The target is a retrotransposon gag domain-containing protein from the NPAAA clade, possibly a single domain of it. Its site is a patch of helices and adjoining loops, rich in aromatic side chains, and the binder is a nanobody, numbered sequentially along its chain. Nothing here is measured in a laboratory: every structure and outcome is computed.

Target sequence: MKLDVPRFDGADLDDWLFRIEAYFDYYGTPPDTRLQIVSFHLEGRAGAWFQWAKRNDLFFNWPSFITAVKHRFDPNVYEDYEGNLSKLT

Starting nanobody: QVQLQESGGGLVQAGGSLRLSCAVSGIFLSDLMVYWYRQAPGKQRELVAIILDEEQISYADSAKGRFTISRDNTKNTVYLQMDNLKPEDTAVYYCNAVRDMNRYWGQGTQVTVSS

Predicted complex (target, then binder):
Amino acid sequence: MKLDVPRFDGADLDDWLFRIEAYFDYYGTPPDTRLQIVSFHLEGRAGAWFQWAKRNDLFFNWPSFITAVKHRFDPNVYEDYEGNLSKLT
Amino acid sequence: QVQLQESGGGLVQAGGSLRLSCAVSGIFLSDLMVYWYRQAPGKQRELVAIILDEEQISYADSAKGRFTISRDNTKNTVYLQMDNLKPEDTAVYYCNAVRDMNRYWGQGTQVTVSS
Repeated sequence: MKLDVPRFDGADLDDWLFRIEAYFDYYGTPPDTRLQIVSFHLEGRAGAWFQWAKRNDLFFNWPSFITAVKHRFDPNVYEDYEGNLSKLT
Repeated sequence: QVQLQESGGGLVQAGGSLRLSCAVSGIFLSDLMVYWYRQAPGKQRELVAIILDEEQISYADSAKGRFTISRDNTKNTVYLQMDNLKPEDTAVYYCNAVRDMNRYWGQGTQVTVSS
């Protein structure tokens, strides 16, 4: 049975993370090749971000990529209850 | 205006330690991915360490085991503790912060490790 690689366009990050990790676990994909596979399956805002982030040396392996993509696309990452209006951009 | 200011560089003997600081103003540190890069004369700038929070830290191979990145949100400051320094660590060290697709750079701080 051949499964398609889950695609990501910037929406529903938590759902995509679950599915992409399950995909890689099912096929036993080595961490070294995960970025290469994912690079062909990022679209829209996610594709544009990935090219920019790679050009700018913002990650170098699977764990650092996961941290970067969560930071860019997780809507909860910017919640700050200590709030200062000048700092909330 | 988002601004980053590095400090803590200087001259140190091999085997010694330095602690670099990157003070951030104009934005909450908790909203940022923060990077330390370094650039030695005549060499390409290289990534040293990454921090999003205390649980999401990455180090380049050259830094593992000797350098520790940390942050203090109450001071809006990121630190790079550098231990067991070697002459090859001599470089200008830059902090860089990212939010969305915007980058913010400090001016750099010189670290010089003598033999």

At the start, the binder's CDR3 lies against target W49, W52, N56, L58 and Y78. Binder M33 and L52 cover target T67 and H71, while binder L47, I50 and S58 meet target F60. Binder Y35 and Y37 hydrogen-bond to the backbone of target L58 and D57, respectively. Each trial alters the incumbent, the best design so far.

In the first trial, swapping in M33->S + S58->I is predicted to leave a far weaker binder. M33 in CDR1 rests on target T67, A68 and H71, and S58 in CDR2 on target F60, but the variant cannot be placed reliably. Serine may be too small to replace methionine, although either swap could be responsible.

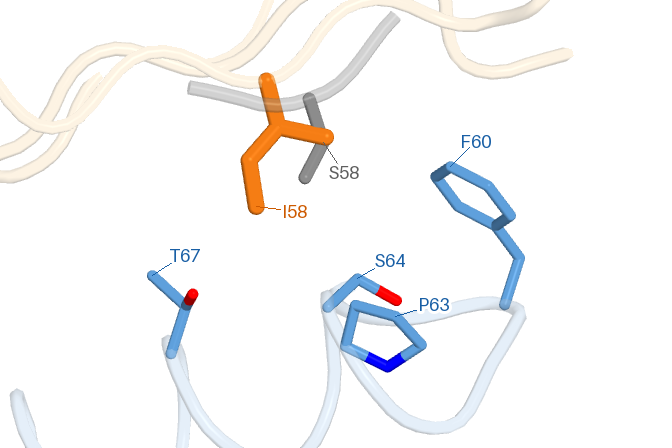
S58->I near target F60, P63, S64 and T67, with the old side chain gray, the new one orange and target residues blue. Here and below, any dashes link polar atoms that lie close in one sampled model; a bond that most other predictions lack is treated as absent in the text.

Per the model, M33->I + S58->Q + Y59->L probably enhances recognition of the target. I33 gives up target A68 but keeps T67 and H71. The longer Q58 reaches target P63 and S64 and hydrogen-bonds to T67, a plausible source of the gain, while binder position 59 only grazes target F60 either way. All three swaps enter the incumbent.

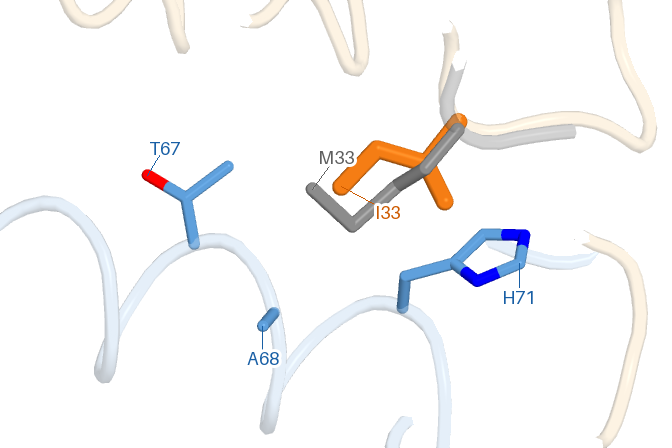
M33->I beside target T67, A68 and H71.

For binding the target, D31->R + I50->L + R103->L presumably makes the design superior to the incumbent. R31 keeps a backbone hydrogen bond to target H71 and adds contact with Y81, and binder position 50 shifts from target S64 to T67. In CDR3, L103 trades arginine's hydrogen bonds to target N56 for packing across W52, N56 and L58, a largely nonpolar surface that should suit leucine. The three are carried forward together.

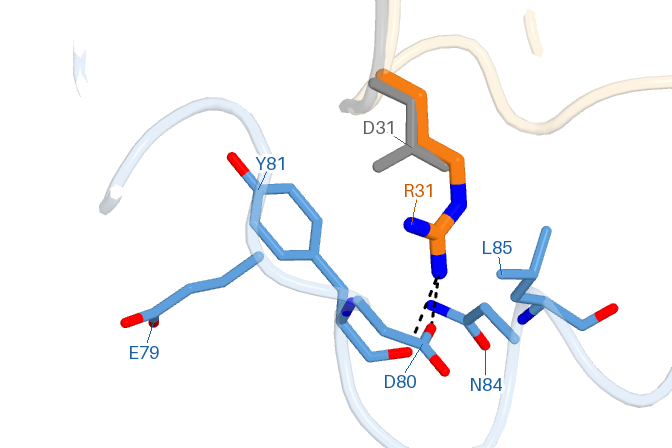
D31->R near target E79, D80 and Y81.

Swapping in I27->N + F28->G is expected to give an about equally good binder. Neither CDR1 position touches the target steadily before or after, which probably explains the tolerance. The incumbent stands.

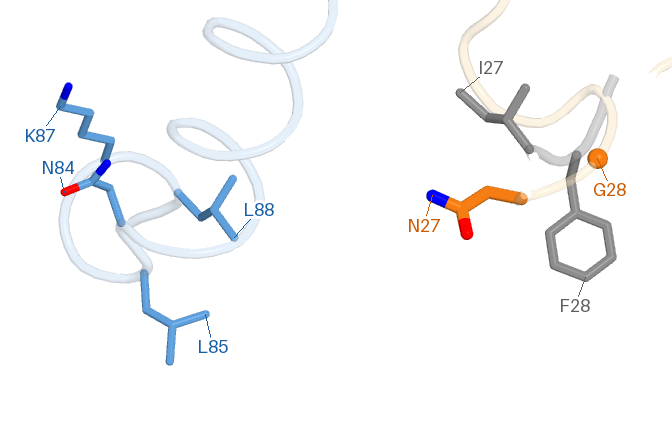
I27->N + F28->G near target N84, L85, K87 and L88.

The model suggests that L50->F + L103->Q greatly impairs recognition. F50 adds target S64 to its contact with T67, while Q103 gains a hydrogen bond to target N56 but loses L58. The polar bond may be a poor exchange for nonpolar packing, or the ring at 50 may be too bulky.

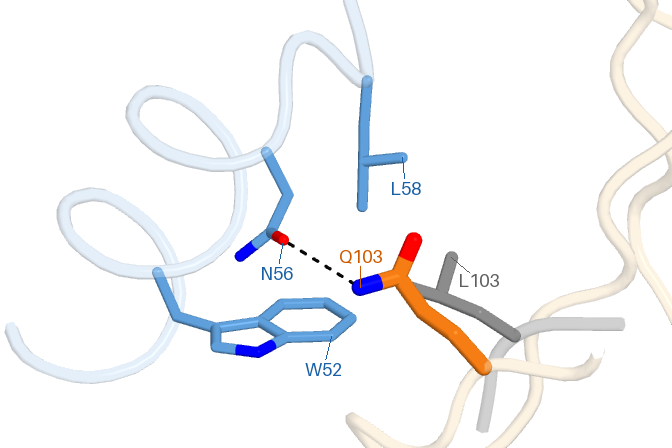
L103->Q beside target W52, N56 and L58.

In binding terms, L59->I + V98->A presumably makes the design inferior to the incumbent. Binder position 59 remains peripheral. V98 in CDR3 sits against target W52 and L58, which alanine scarcely reaches, so lost packing is the likely cost.

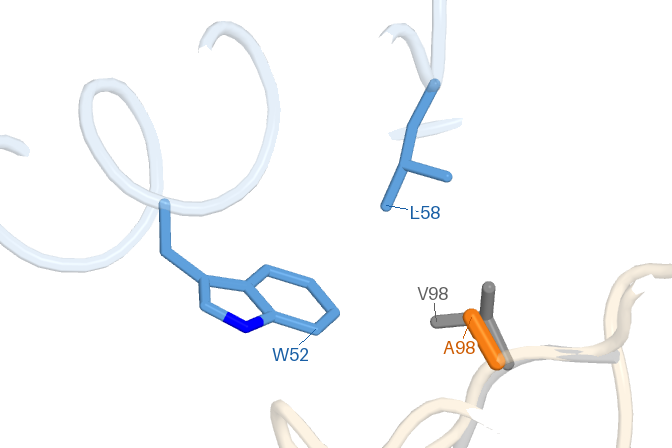
V98->A near target W52 and L58, with the old binder laid onto the new pose.

Swapping in Y35->K + V98->Y should, by computation, leave a much weaker binder. No dependable pose emerges. Both original residues pack against target L58, and Y35 also bonds to its backbone. A charge at 35 or a large ring at 98 could each disrupt this region.

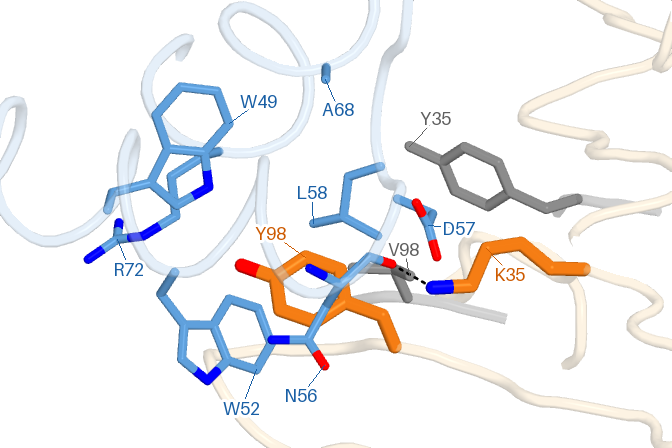
Y35->K + V98->Y near target W52, N56, D57 and L58.

According to the model, R31->E + V34->M probably improves recognition, and the pair joins the incumbent. E31 loses target Y81 but retains the backbone bond to H71, and neither residue at binder position 34 makes steady contact. Elsewhere, binder L47 moves from target F59 to L58, and binder D100 loses its hydrogen bond to target Y78. These contacts do not clearly explain the gain.

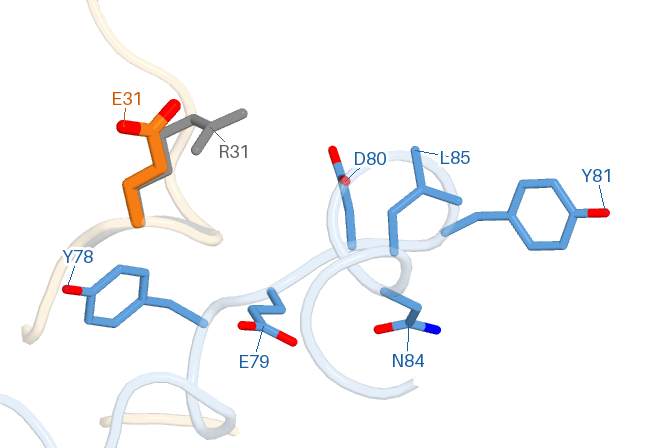
R31->E near target Y78, E79, D80 and Y81.

For target binding, L59->Y + D100->E presumably puts the design on par with the incumbent, which stays. Old and new residues alike only brush the target, position 59 at F60 and position 100 at W52, H71, R72 and Y78, so little seems to be at stake.

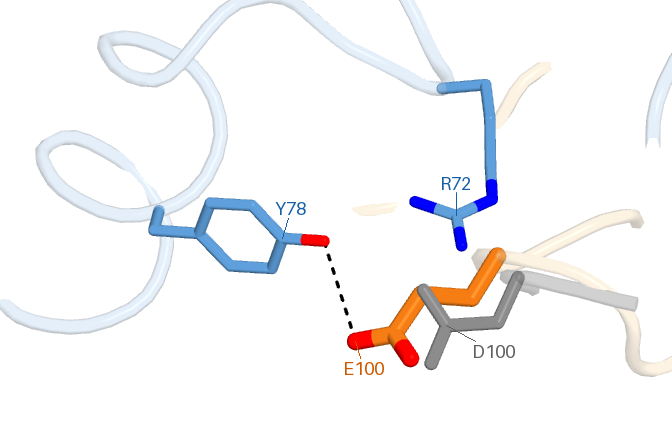
D100->E near target R72 and Y78.

Swapping in D53->E + L59->Y + V98->L is predicted to yield a weaker binder. Binder position 53 stays clear of the target and 59 stays marginal. L98 still meets target W52 and L58, but binder L47, L50 and M101 lose target L58, T67 and W49, respectively. The larger leucine may be nudging the surfaces apart.

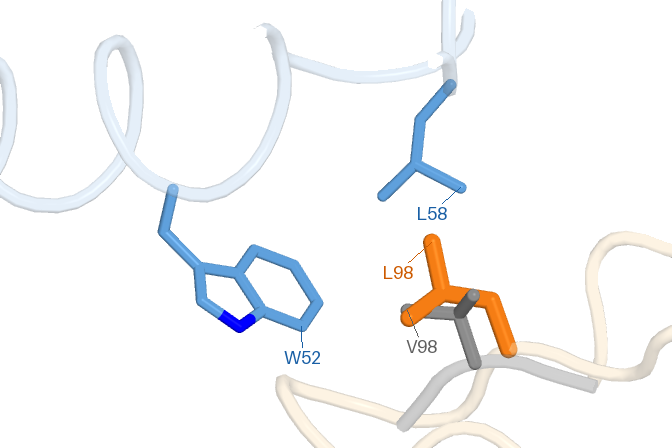
V98->L beside target W52 and L58.

Per the model, L32->A + D53->E + D100->E probably leaves recognition intact, and the incumbent is retained. Binder position 32 only skims target H71 before and after, and the other two remain at or beyond the edge of the site. With D53->E and L59->Y now each seen in a neutral trial, V98->L is the likeliest cause of the preceding loss.

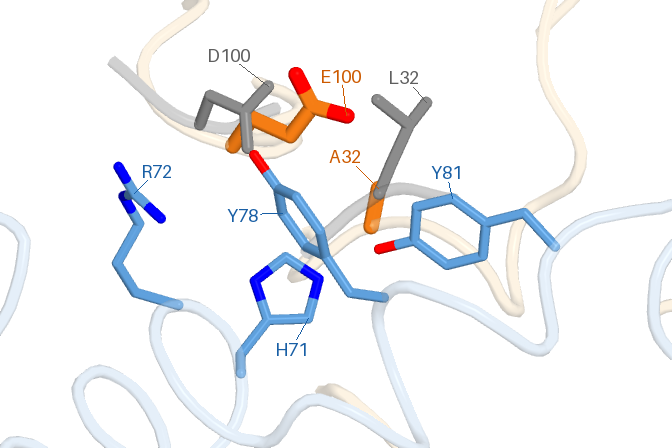
L32->A + D100->E near target H71, R72, Y78 and Y81.

As a binder, the design with L50->E + L52->I + L103->W is presumably inferior to the incumbent. It docks differently: E50 meets target F40 and H41, I52 meets target K2, and W103 meets target Y27, T29 and P30. The three leucines had covered target T67, H71 and the W52 patch, and added charge or altered shape may spoil that fit.

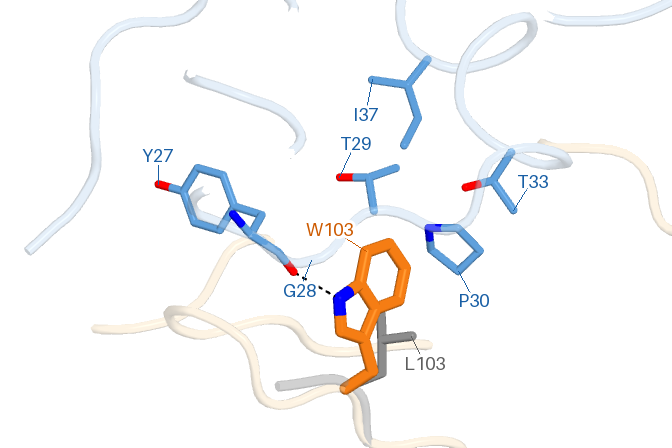
L103->W near target Y27, T29 and P30, with the old binder laid onto the new pose.

Swapping in D100->E + L103->R is expected to weaken binding. E100 remains marginal, while R103 recovers its hydrogen bonds to target N56 and loses L58. Since D100->E appears in neutral trials, arginine is the probable cause, again suggesting that leucine's packing is worth more than those bonds.

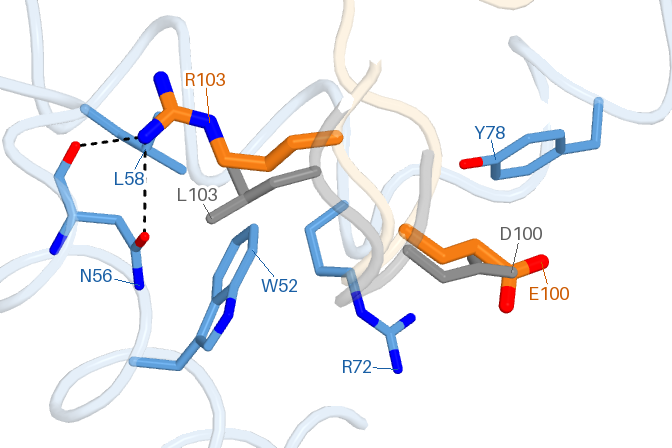
D100->E + L103->R near target W52, N56, L58, R72 and Y78.

In the model, R99->I + D100->F + L103->M probably impairs recognition severely. Position 99 moves from target Y78 to Y81, the previously marginal position 100 packs on both, and M103 loses target L58. Binder Y35, L47 and L52 also lose contacts with target L58 or T67. The new hydrophobic contacts at the rim may pull the binder away from the center of the site.

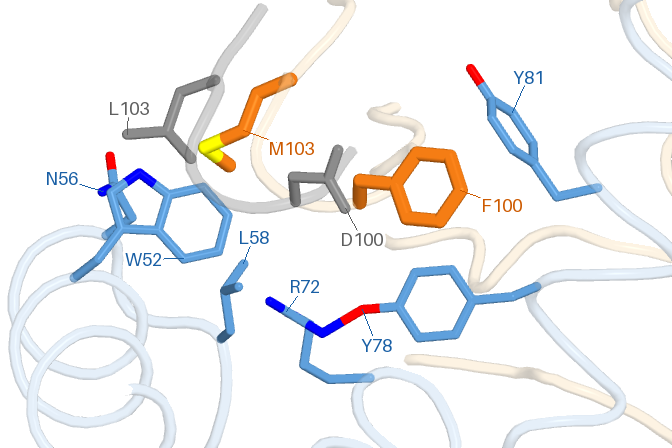
D100->F + L103->M near target W52, L58, Y78 and Y81.

For binding, S30->D + I33->L + Q58->K presumably makes the design far inferior to the incumbent. The model finds no convincing placement. S30 has no steady contact to lose, whereas I33 covers target T67 and H71 and Q58 lies on target F60, P63 and S64. A changed shape at 33 or a charge at 58 is therefore the more natural suspect.

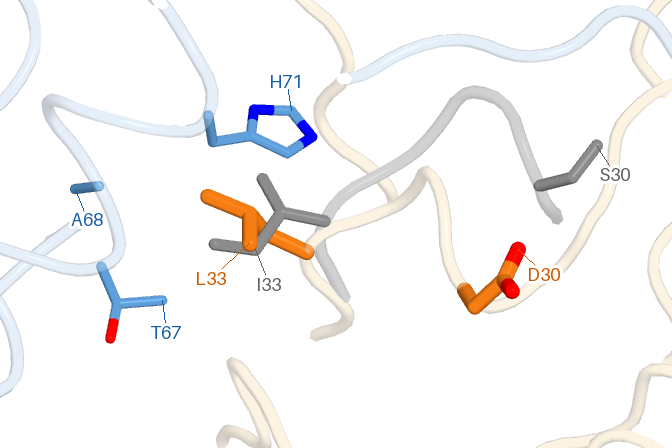
S30->D + I33->L near target T67, A68 and H71.

Swapping in L32->Y + L59->Y + N102->F is predicted to leave a comparable binder, so the incumbent remains. The three positions make only glancing contact with target H71, F60 and W52, respectively, even as aromatics. Binder L103 loses target L58 here without evident cost, perhaps offset by new contacts from binder I33 and R99, so that contact alone cannot decide the outcome.

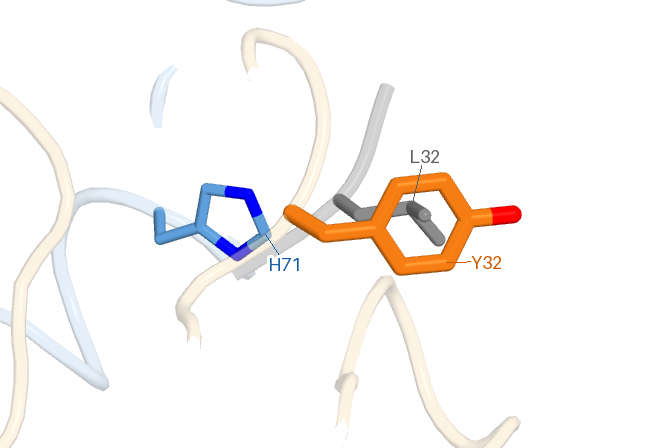
L32->Y beside target H71.

The best design overall is the one from the eighth trial, carrying D31->E + M33->I + V34->M + I50->L + S58->Q + Y59->L + R103->L. It is predicted to bind far better than the start, with a moderately confident interface.

Final nanobody: QVQLQESGGGLVQAGGSLRLSCAVSGIFLSELIMYWYRQAPGKQRELVALILDEEQIQLADSAKGRFTISRDNTKNTVYLQMDNLKPEDTAVYYCNAVRDMNLYWGQGTQVTVSS

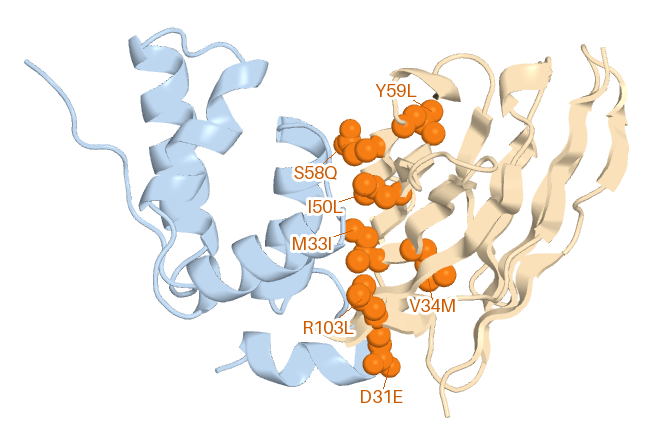
The final complex, with the target pale blue, the binder pale orange and side chains that differ from the start as orange spheres.

The predictions favor closely fitted, medium-sized nonpolar side chains at the center of this site, although the grouped swaps make each preference an inference. Against target W52 and L58, they favor valine at binder position 98 and leucine at 103, with M101 alongside on target W49 and W52. Over target T67 and H71 they favor binder I33, L50 and L52, with a neutral, polar Q58 reaching target F60, P63 and S64. Binder Y35, Y37 and L47 hold the target's D57 to F60 loop, and binder R99 rests on target Y78. Position 31 bonds to target H71 through the backbone with either charge, while binder positions 27, 28, 32, 53, 59 and 102 appear permissive. The predictions argue against resizing V98, replacing L103 even to gain hydrogen bonds, putting charge at 35, 50 or 58, and pursuing hydrophobic contacts at the rim at the center's expense.